The target was a phage tail assembly protein from Aurantimonadaceae, possibly just one domain of it: MSEVRIPLSRRYDHGTTPFDTVVLREPKLKDRRAGGPVLDIQRGVVLRDDEAIWRYVAMLMIEPASPGAIDLLDLADAEMLSETIVGFFTKARLSFIERTNSSSGSDGTPDASNG

The starting design was a 94-residue minibinder: GAALRRLTIDGRTVYVLILQAAPGQRLEEVLLGDDPAPPPDDTPRRAYYQIFIEEPDGRETFLGAGLELVRSAEEAERLVEREARRAVARYLRR

Predicted starting complex, target first:
């Protein structure tokens, strides 16, 4: 299972265990179904869905174990979490595109239904 | 255009997510695009990047992000290389 560590700018103390890193697991399809899209287009303007982003943080956070711990984060540290969440979906799309561009164009896949 | 670069720096695998937005284009549009062509090589662009290092246990560590106006595709590639090397050096010295 892939995980992403986000080192924070300082140590935070919330309840029983201080922390200076957030660890998020990589989202899976079930997470995408539960959390919805993080980017949306309204009237031709692309918007970040801030509520969705924070739902993903709650669903994906492995460390710290306490769900409320991130409420202590400085805004710059919170922005890093927000950027990391959006980045998961962009990286997944780019990995698909990279795989397609590097291999499929020259392999000569048959057009017929017999592959 | 958007791309995911894979680099080797000091024996470590490093990933850089880079988005390049032409003048008048919003970065969010690049995020949503399926594979918009990058700006022409000599066109100024805003380059947004995120840098990650792969750890020996298979996890990634986020090393930082930035946004910079560059004058060409070549400057964008130099930016990515420079900032990734700086981030890795800082991280490994911590």
């Amino acid at each position: 299972m892939s995980e992403v560590r986000i080192p924070l700018s300082r140590r935070y103390d919330h309840g029983t265990t201080p922390f200076d890193t957030v660890v998020l697991r990589e989202p899976k399809l079930k997470d995408r179904r539960a959390g919805g899209p993080v980017l949306d287009i309204q009237r031709g303007v692309v918007l970040r869905d801030d509520e969705a982003i924070w739902r993903y943080v709650a669903m994906l956070m492995i460390e710290p174990a306490s769900p409320g711990a991130i409420d202590l984060l400085d805004l710059a540290d919170a922005e890093m979490l927000s950027e990391t969440i959006v980045g998961f979906f962009t990286k997944a799309r780019l990995s698909f595109i990279e795989r397609t561009n590097s291999s499929s164009g020259s392999d000569g896949t048959p057009d017929a239904s017999n592959g | 255009g958007a791309a995911l670069r894979r680099l080797t720096i000091d024996g470590r695998t490093v990933y850089v997510l880079i988005l390049q937005a032409a003048p008048g284009q919003r970065l969010e549009e690049v995020l949503l695009g399926d594979d918009p062509a990058p700006p022409p090589d000599d066109t100024p662009r805003r380059a947004y990047y995120q840098i990650f290092i792969e750890e020996p246990d298979g996890r990634e560590t986020f090393l930082g992000a930035g946004l910079e106006l560059v004058r060409s595709a070549e400057e964008a590639e130099r930016l990515v290389e420079r900032e990734a090397r700086r981030a890795v050096a800082r991280y490994l010295r911590r």

The site combined a strand near the target's N-terminus (Glu3 to Pro7), a helical face running from Met80 to Ile97, and a strand patch around Leu39 and Val46. The binder's fourth strand paired with the N-terminal strand, with Arg59, Glu60, Thr61 and Phe62 lining the junction. From the binder's third strand, Tyr48 and Gln50 hydrogen-bonded to the target's Glu83. The binder's first helix laid Leu31 and Leu32 against the target's Leu39 and its surroundings. All structures and outcomes here were computed by a model, and none was tested experimentally.

The first mutant had glutamine in place of Thr61, and computed binding went down sharply. In the binder's fourth strand, the threonine had hydrogen-bonded to the target's Arg5 and packed against Arg5 and Pro7. The mutant could not be placed reliably on the target. Threonine is short, branched and well suited to a strand, so the longer, more flexible glutamine probably held this junction poorly. The starting sequence remained the working design.

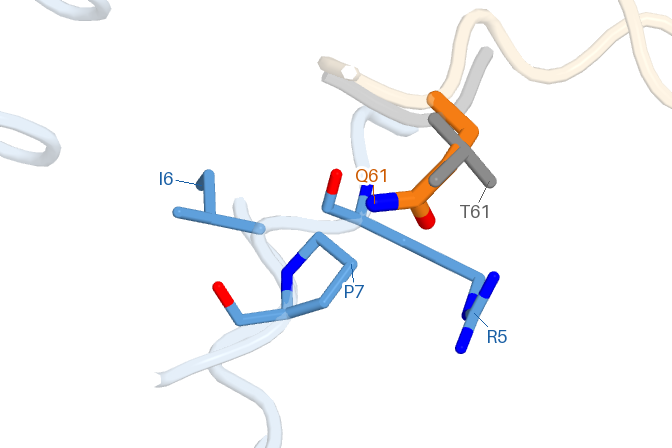
Glutamine in place of Thr61, overlaid on the earlier pose near the target's Arg5, Ile6 and Pro7, with the old side chain gray, the new one orange and target residues blue. Each close-up shows one of several predicted models, with close polar atoms joined by dashes; the discussion ignores those that don't recur across predictions.

With leucine in place of Ala3, glutamate in place of Leu4 and histidine in place of Arg59, the binder was predicted to bind much worse. The two first-strand residues had only grazed the target's Leu94, whereas Arg59 had packed on the target's Glu3 and Arg5 and formed a salt bridge with Glu3. Again no dependable pose emerged, and the loss could not be assigned to any one mutation.

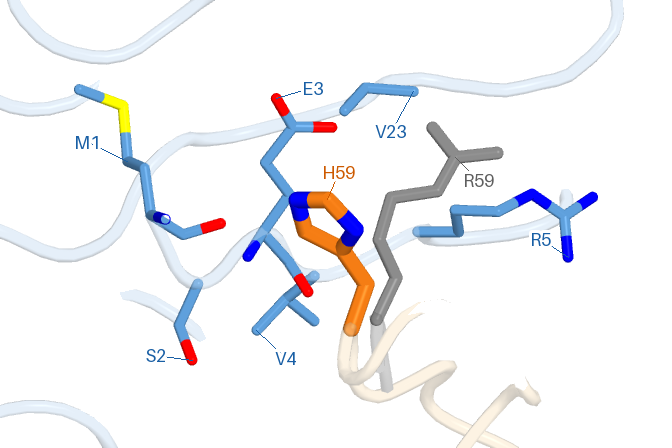
Histidine in place of Arg59, overlaid on the earlier pose near the target's Glu3, Arg5 and Val23.

Phenylalanine in place of Leu4, tried alone, was inferior by the score. The ring packed on the target's Lys91 and Leu94, more contact than the leucine had made, but the binder's Glu60 now lay near the like-charged Glu26 of the target. The rigid ring may have shifted the binder unfavorably. The mutation was dropped.

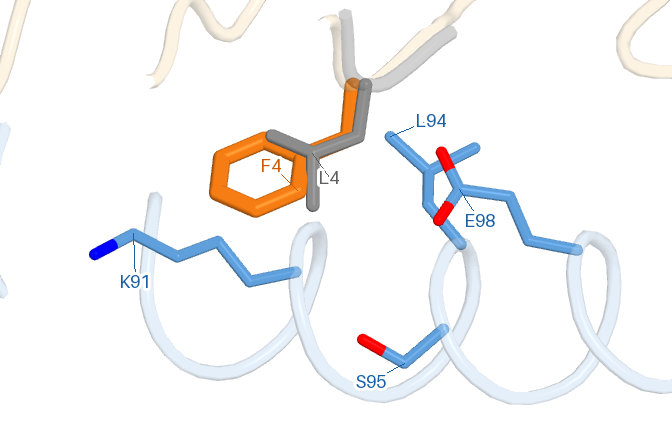
Phenylalanine in place of Leu4, with the target's Lys91, Leu94, Ser95 and Glu98.

The next mutant carried phenylalanine in place of Leu32, asparagine in place of Arg59 and aspartate in place of Glu60, and computed binding went down. Phe32 kept the target's Leu39 but lost Ile41 and Val46. Asn59 traded the salt bridge with the target's Glu3 for a hydrogen bond to its backbone. Asp60 preserved the strand pairing, but lost the salt bridge to the target's Lys91 and sat near its Glu26. The binder's Asp57 gained a salt bridge to the target's Arg5, apparently too little to compensate.

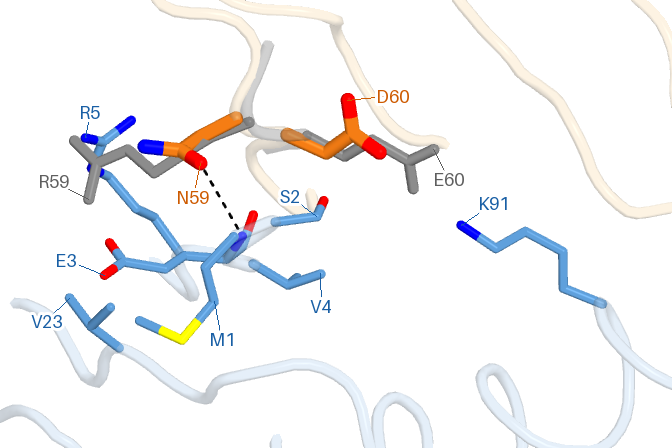
Aspartate in place of Glu60 and asparagine in place of Arg59, with the target's Glu3, Val4, Arg5 and Lys91.

Valine in place of Leu17, together with tyrosine in place of Leu31, was predicted to bind worse. In the second strand, position 17 moved from the target's Thr90 to its Lys91 and Leu94. Leu31 had packed on the target's Leu39, Val86 and Thr90 and made a backbone hydrogen bond to Arg93, while the tyrosine retained only Leu39. A bulky polar ring may have fitted badly there, though it was not tested separately.

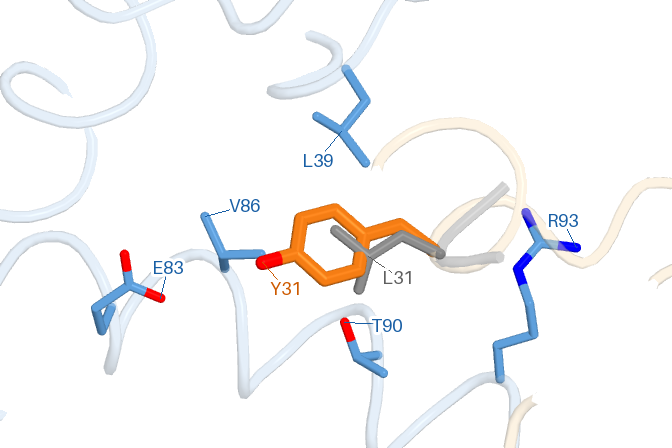
Tyrosine in place of Leu31, with the target's Leu39, Val86, Thr90 and Arg93.

Computed binding went up with methionine in place of Leu4, glutamine in place of Gly33 and proline in place of Asp34. Met4 packed on the target's Lys91, as did the binder's Leu17, while Gln33 only brushed the target's Arg93, like the glycine before it. Asp34 had made no lasting contact, but Pro34 lay against the target's Thr90, Arg93 and Leu94. A stiffer loop with a new nonpolar contact could explain the gain, despite the loss of Leu31's backbone hydrogen bond to the target's Arg93. All three mutations entered the working design.

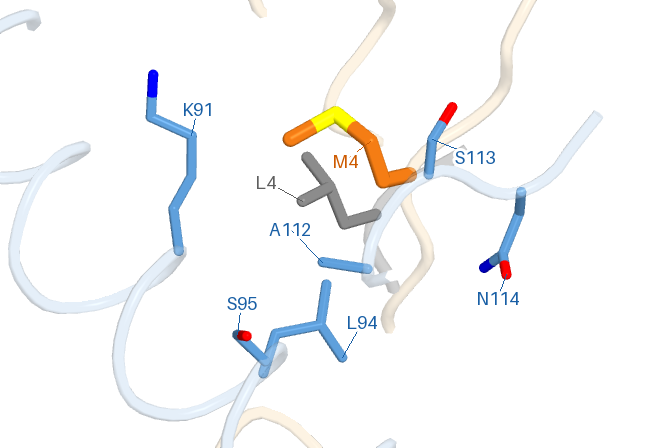
Methionine in place of Leu4, with the target's Lys91, Leu94 and Ser95.

Valine in place of Leu19 was superior by the score and was kept. This second-strand leucine had scarcely reached the target's Thr90, and the valine made no persistent target contact. The binder's nearby Leu17, however, regained its packing on that threonine. The benefit was probably indirect, with the smaller, strand-favoring residue letting its neighbor settle.

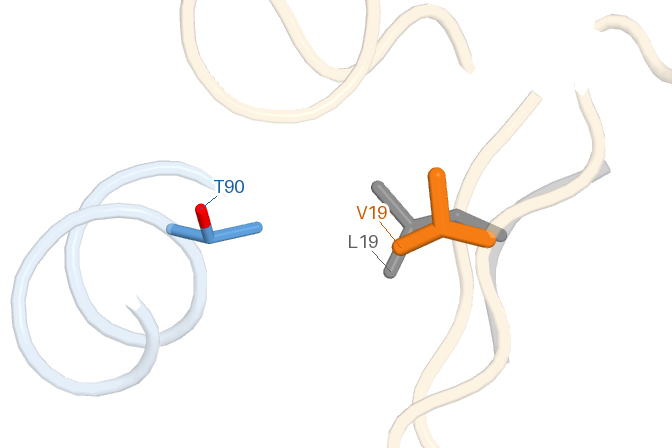
Valine in place of Leu19, with the target's Thr90.

A mutant with aspartate in place of Ala3, methionine in place of Arg26 and phenylalanine in place of Leu32 was predicted to bind far worse. Asp3 brought a negative charge near the target's Glu98. The loop residue Arg26 had packed on the target's Val45 and hydrogen-bonded to the backbone of Val46, and methionine did neither. This time Phe32 reached the target's Leu39, Ile41 and Val46, although the backbone hydrogen bond to Arg93 disappeared. Charge repulsion and the lost arginine were both plausible causes.

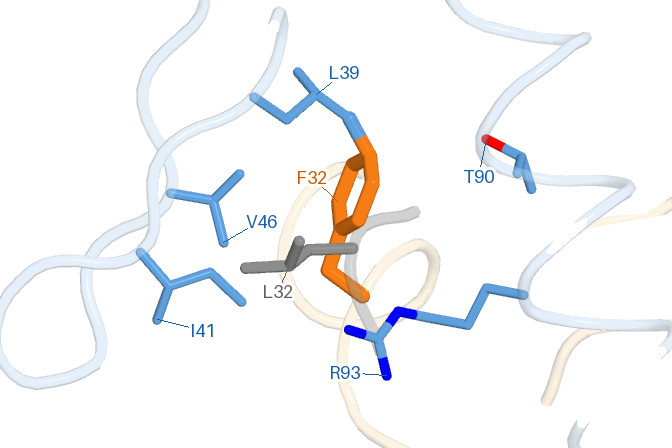
Phenylalanine in place of Leu32, with the target's Leu39, Ile41, Val46 and Arg93.

Serine in place of Ala3, methionine in place of Leu32 and tyrosine in place of Phe52 together made computed binding go up. Ser3 still just skimmed the target's Leu94. Met32 added the target's Ile41 to Leu39 and Val46, while giving up the backbone hydrogen bond to Arg93. In the third strand, Tyr52 held the target's Val4 and also packed on Lys91, where an aromatic ring can rest along the lysine's hydrocarbon stem. The binder's Phe62 also reached the target's Glu83. This mutant became the working design.

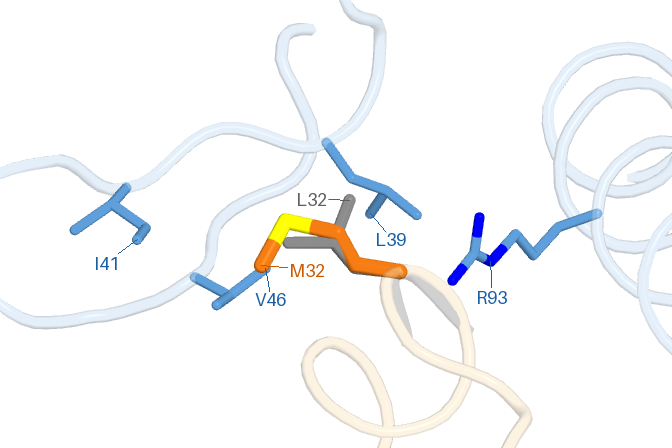
Methionine in place of Leu32, with the target's Leu39, Ile41, Val46 and Arg93.

The combination of asparagine in place of Asp35, arginine in place of Glu55 and alanine in place of Arg59 was greatly inferior by the score. Position 35 had no stable target contact either way. Glu55 had formed a salt bridge with the target's Arg5, and Arg55 set a positive charge against it instead. Ala59 no longer reached the target's Glu3 or Arg5. Farther off, the binder's Leu31 lost the target's Val86 and Thr90, suggesting that trouble at the paired strands had spread across the interface.

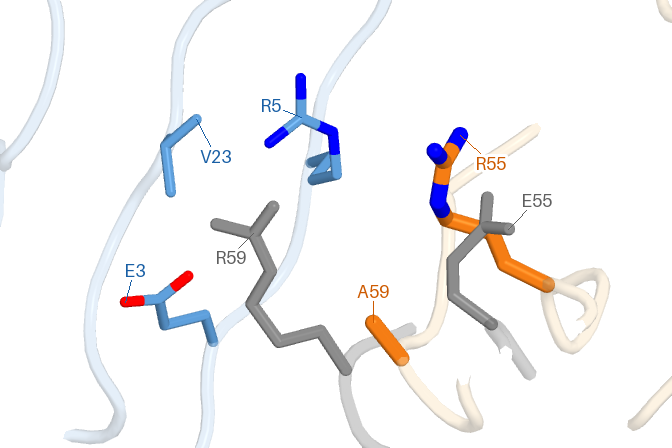
Alanine in place of Arg59 and arginine in place of Glu55, with the target's Glu3, Arg5 and Val23.

Leucine in place of Arg59 left computed binding about the same. It still packed on the target's Glu3 and Arg5, shedding both the salt bridge to the former and the repulsion from the latter. The binder's Asp57 took over from Glu55 as the partner of that target arginine. Packing at position 59 therefore seemed to matter more than charge. The working design kept Arg59.

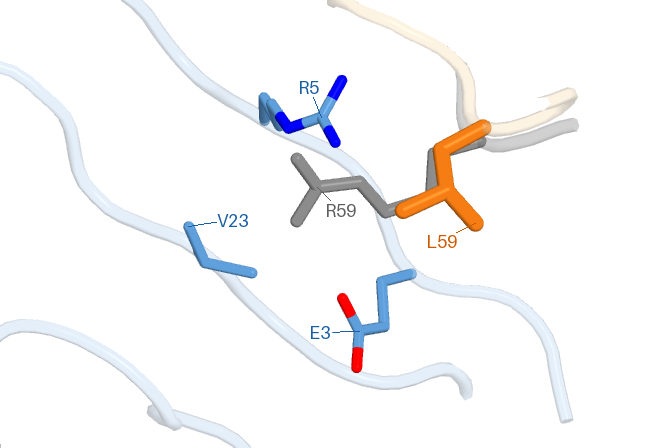
Leucine in place of Arg59, with the target's Glu3, Arg5 and Val23.

With valine in place of Leu27 and phenylalanine in place of Pro36, the binder was predicted to bind better, and both mutations were carried forward. Neither position, one in the first helix and one in the following loop, had steady target contact before or after. Nearby, the binder's Arg26 recovered its hydrogen bond to the backbone of the target's Val46, and Glu28 packed on the target's Arg48. The helix may have been seated better, but the contacts did not show how.

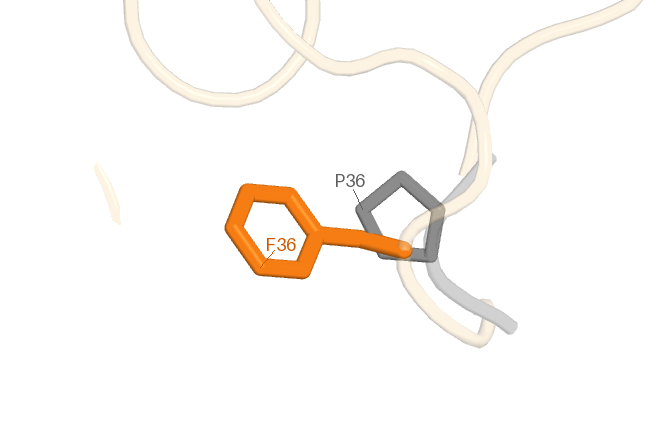
Phenylalanine in place of Pro36, with no target residue near enough to be drawn.

Computed binding went down steeply with aspartate in place of Glu29, histidine in place of Tyr52 and valine in place of Glu55. The original residues had, respectively, packed on the target's Val46, packed on its Val4 and Lys91, and formed a salt bridge with its Arg5. The mutant had no trustworthy pose. Separate parts of the interface had been altered at once, so the cause stayed unresolved.

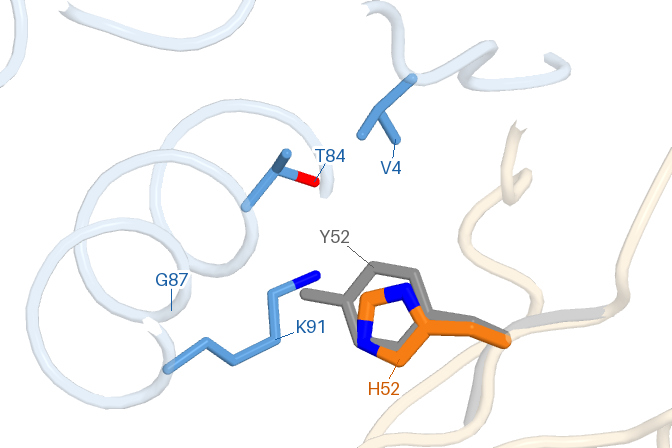
Histidine in place of Tyr52, overlaid on the earlier pose near the target's Val4, Thr84, Gly87 and Lys91.

Glutamine in place of Arg94 was level with the working design by the score and was not adopted. Neither side chain engaged the target from the binder's C-terminus. The binder's Glu28 lost its packing on the target's Arg48, at no evident cost.

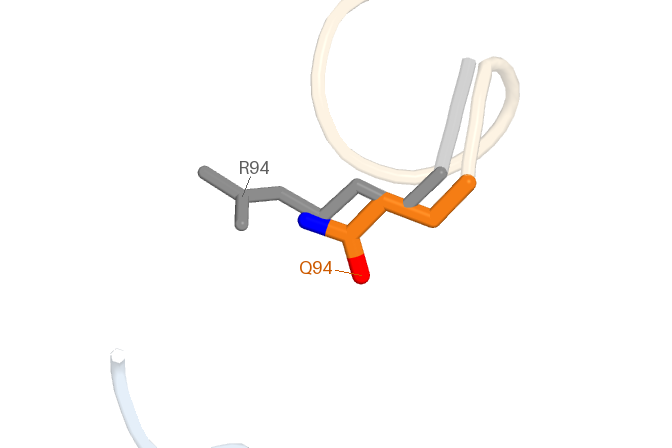
Glutamine in place of Arg94, with no target residue in drawing range.

Another mutant had alanine in place of Glu29, serine in place of Pro34 and leucine in place of Tyr91, and it was predicted to bind much worse. Ala29 hardly reached the target's Val46, on which the glutamate had packed. Ser34 touched the target's Ile97 but gave up the proline's contacts with Thr90, Arg93 and Leu94. In the binder's second helix, Leu91 could not replace the tyrosine's hydrogen bond to the target's Arg5. The binder's Leu31 also slipped off the target's Val86 and Thr90. Any of these losses could have contributed.

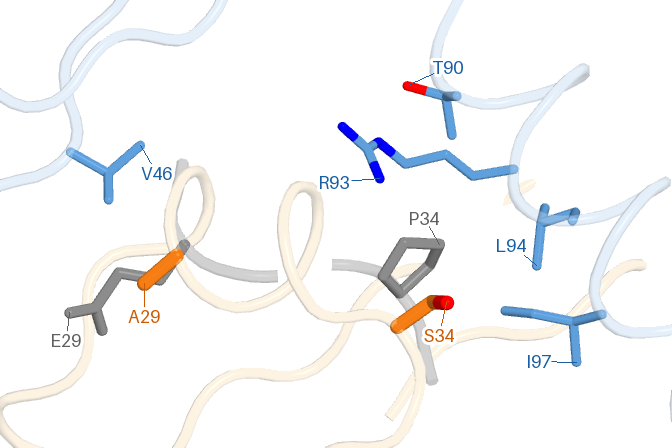
Serine in place of Pro34 and alanine in place of Glu29, with the target's Val46, Thr90, Arg93, Leu94 and Ile97.

Restoring alanine in place of Ser3 made no real difference to computed binding. Both small residues only grazed the target's Leu94, so the serine had probably added little to the earlier gain. Ser3 stayed.

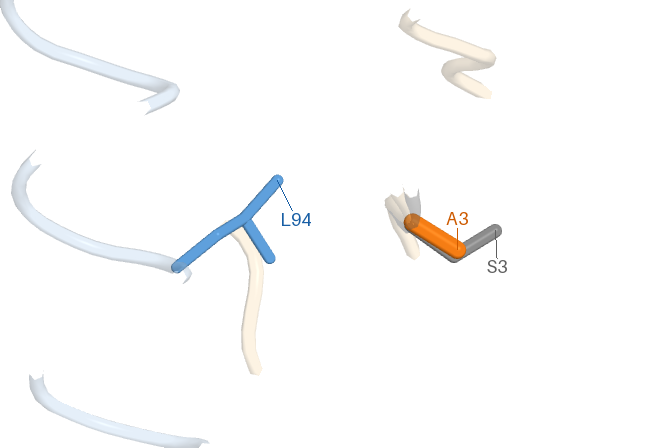
Alanine in place of Ser3, with the target's Leu94.

With leucine back in place of Met32, the binder was predicted to bind about as well. Both flexible, nonpolar side chains packed on the target's Leu39 and Val46, and Met32 stayed. The two reversions hinted that Tyr52 had supplied the gain it shared with Ser3 and Met32, although it was never introduced alone.

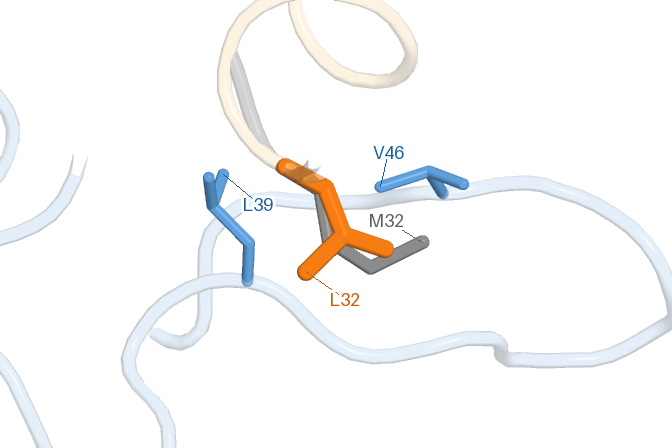
Leucine in place of Met32, with the target's Leu39 and Val46.

Methionine in place of Leu17, asparagine in place of Tyr52 and aspartate in place of Glu60 left computed binding essentially unchanged. Met17 extended from the target's Thr90 to Lys91 and Leu94. Asn52 exchanged packing on the target's Val4 and Lys91 for a hydrogen bond to the lysine. Asp60 lost its salt bridge to that lysine but maintained the strand pairing. The binder's Gln50 also hydrogen-bonded to the lysine, while Met4 left it. Gains and losses may have canceled, and the mutations were not kept.

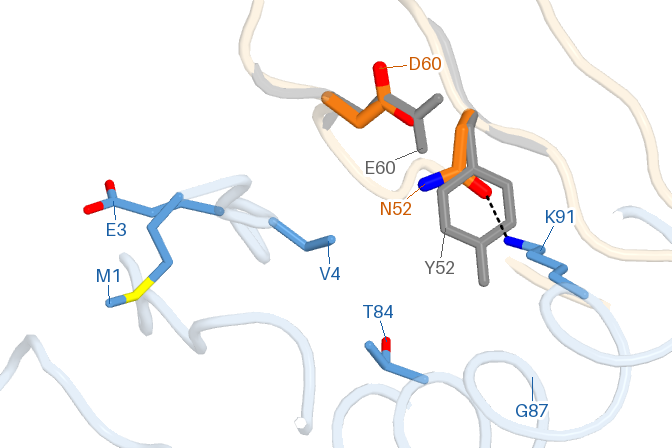
Aspartate in place of Glu60 and asparagine in place of Tyr52, with the target's Glu3, Val4, Gly87 and Lys91.

The best design overall was the working design that had acquired Val27 and Phe36: GASMRRLTIDGRTVYVLIVQAAPGQRVEEVLMQPDFAPPPDDTPRRAYYQIYIEEPDGRETFLGAGLELVRSAEEAERLVEREARRAVARYLRR

It also carried Ser3, Met4, Val19, Met32, Gln33, Pro34 and Tyr52. It was predicted to bind far better than the starting design, with a confidently modelled interface.

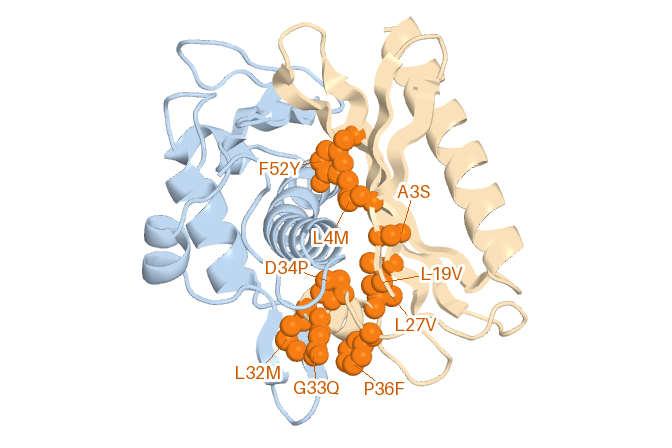
The whole final complex, with the target pale blue, the binder pale orange and side chains that differ from the start as orange spheres.

At the target's N-terminal strand, the predictions favored backbone pairing through the binder's positions 60 and 62, with threonine at 61. The target's Arg5 was best met by an acidic side chain such as Glu55, with Tyr91 supplying a hydrogen bond. Position 59 accepted either arginine or leucine, both large enough to pack on the target's Glu3 and Arg5.

Along the target's helix, the favored binder residues were Met4, Leu17, Leu31, Pro34 and Tyr52, which together covered the target's Val86, Thr90, Lys91, Arg93 and Leu94. The target's Lys91 appeared to accept either packing or hydrogen bonds. The binder's Tyr48, Gln50 and Phe62 surrounded the target's Glu83 but were never varied. At the target's Val46 patch, the preferred arrangement had leucine or methionine at binder position 32, supported by Arg26, Glu28 and Glu29.

The predictions argued most directly against glutamine at binder position 61 and phenylalanine at 4. On the weaker evidence of combined mutations, they also disfavored aromatic rings at 31 and 32, shorter side chains at 29, and like charges facing the target's Arg5 or Glu98.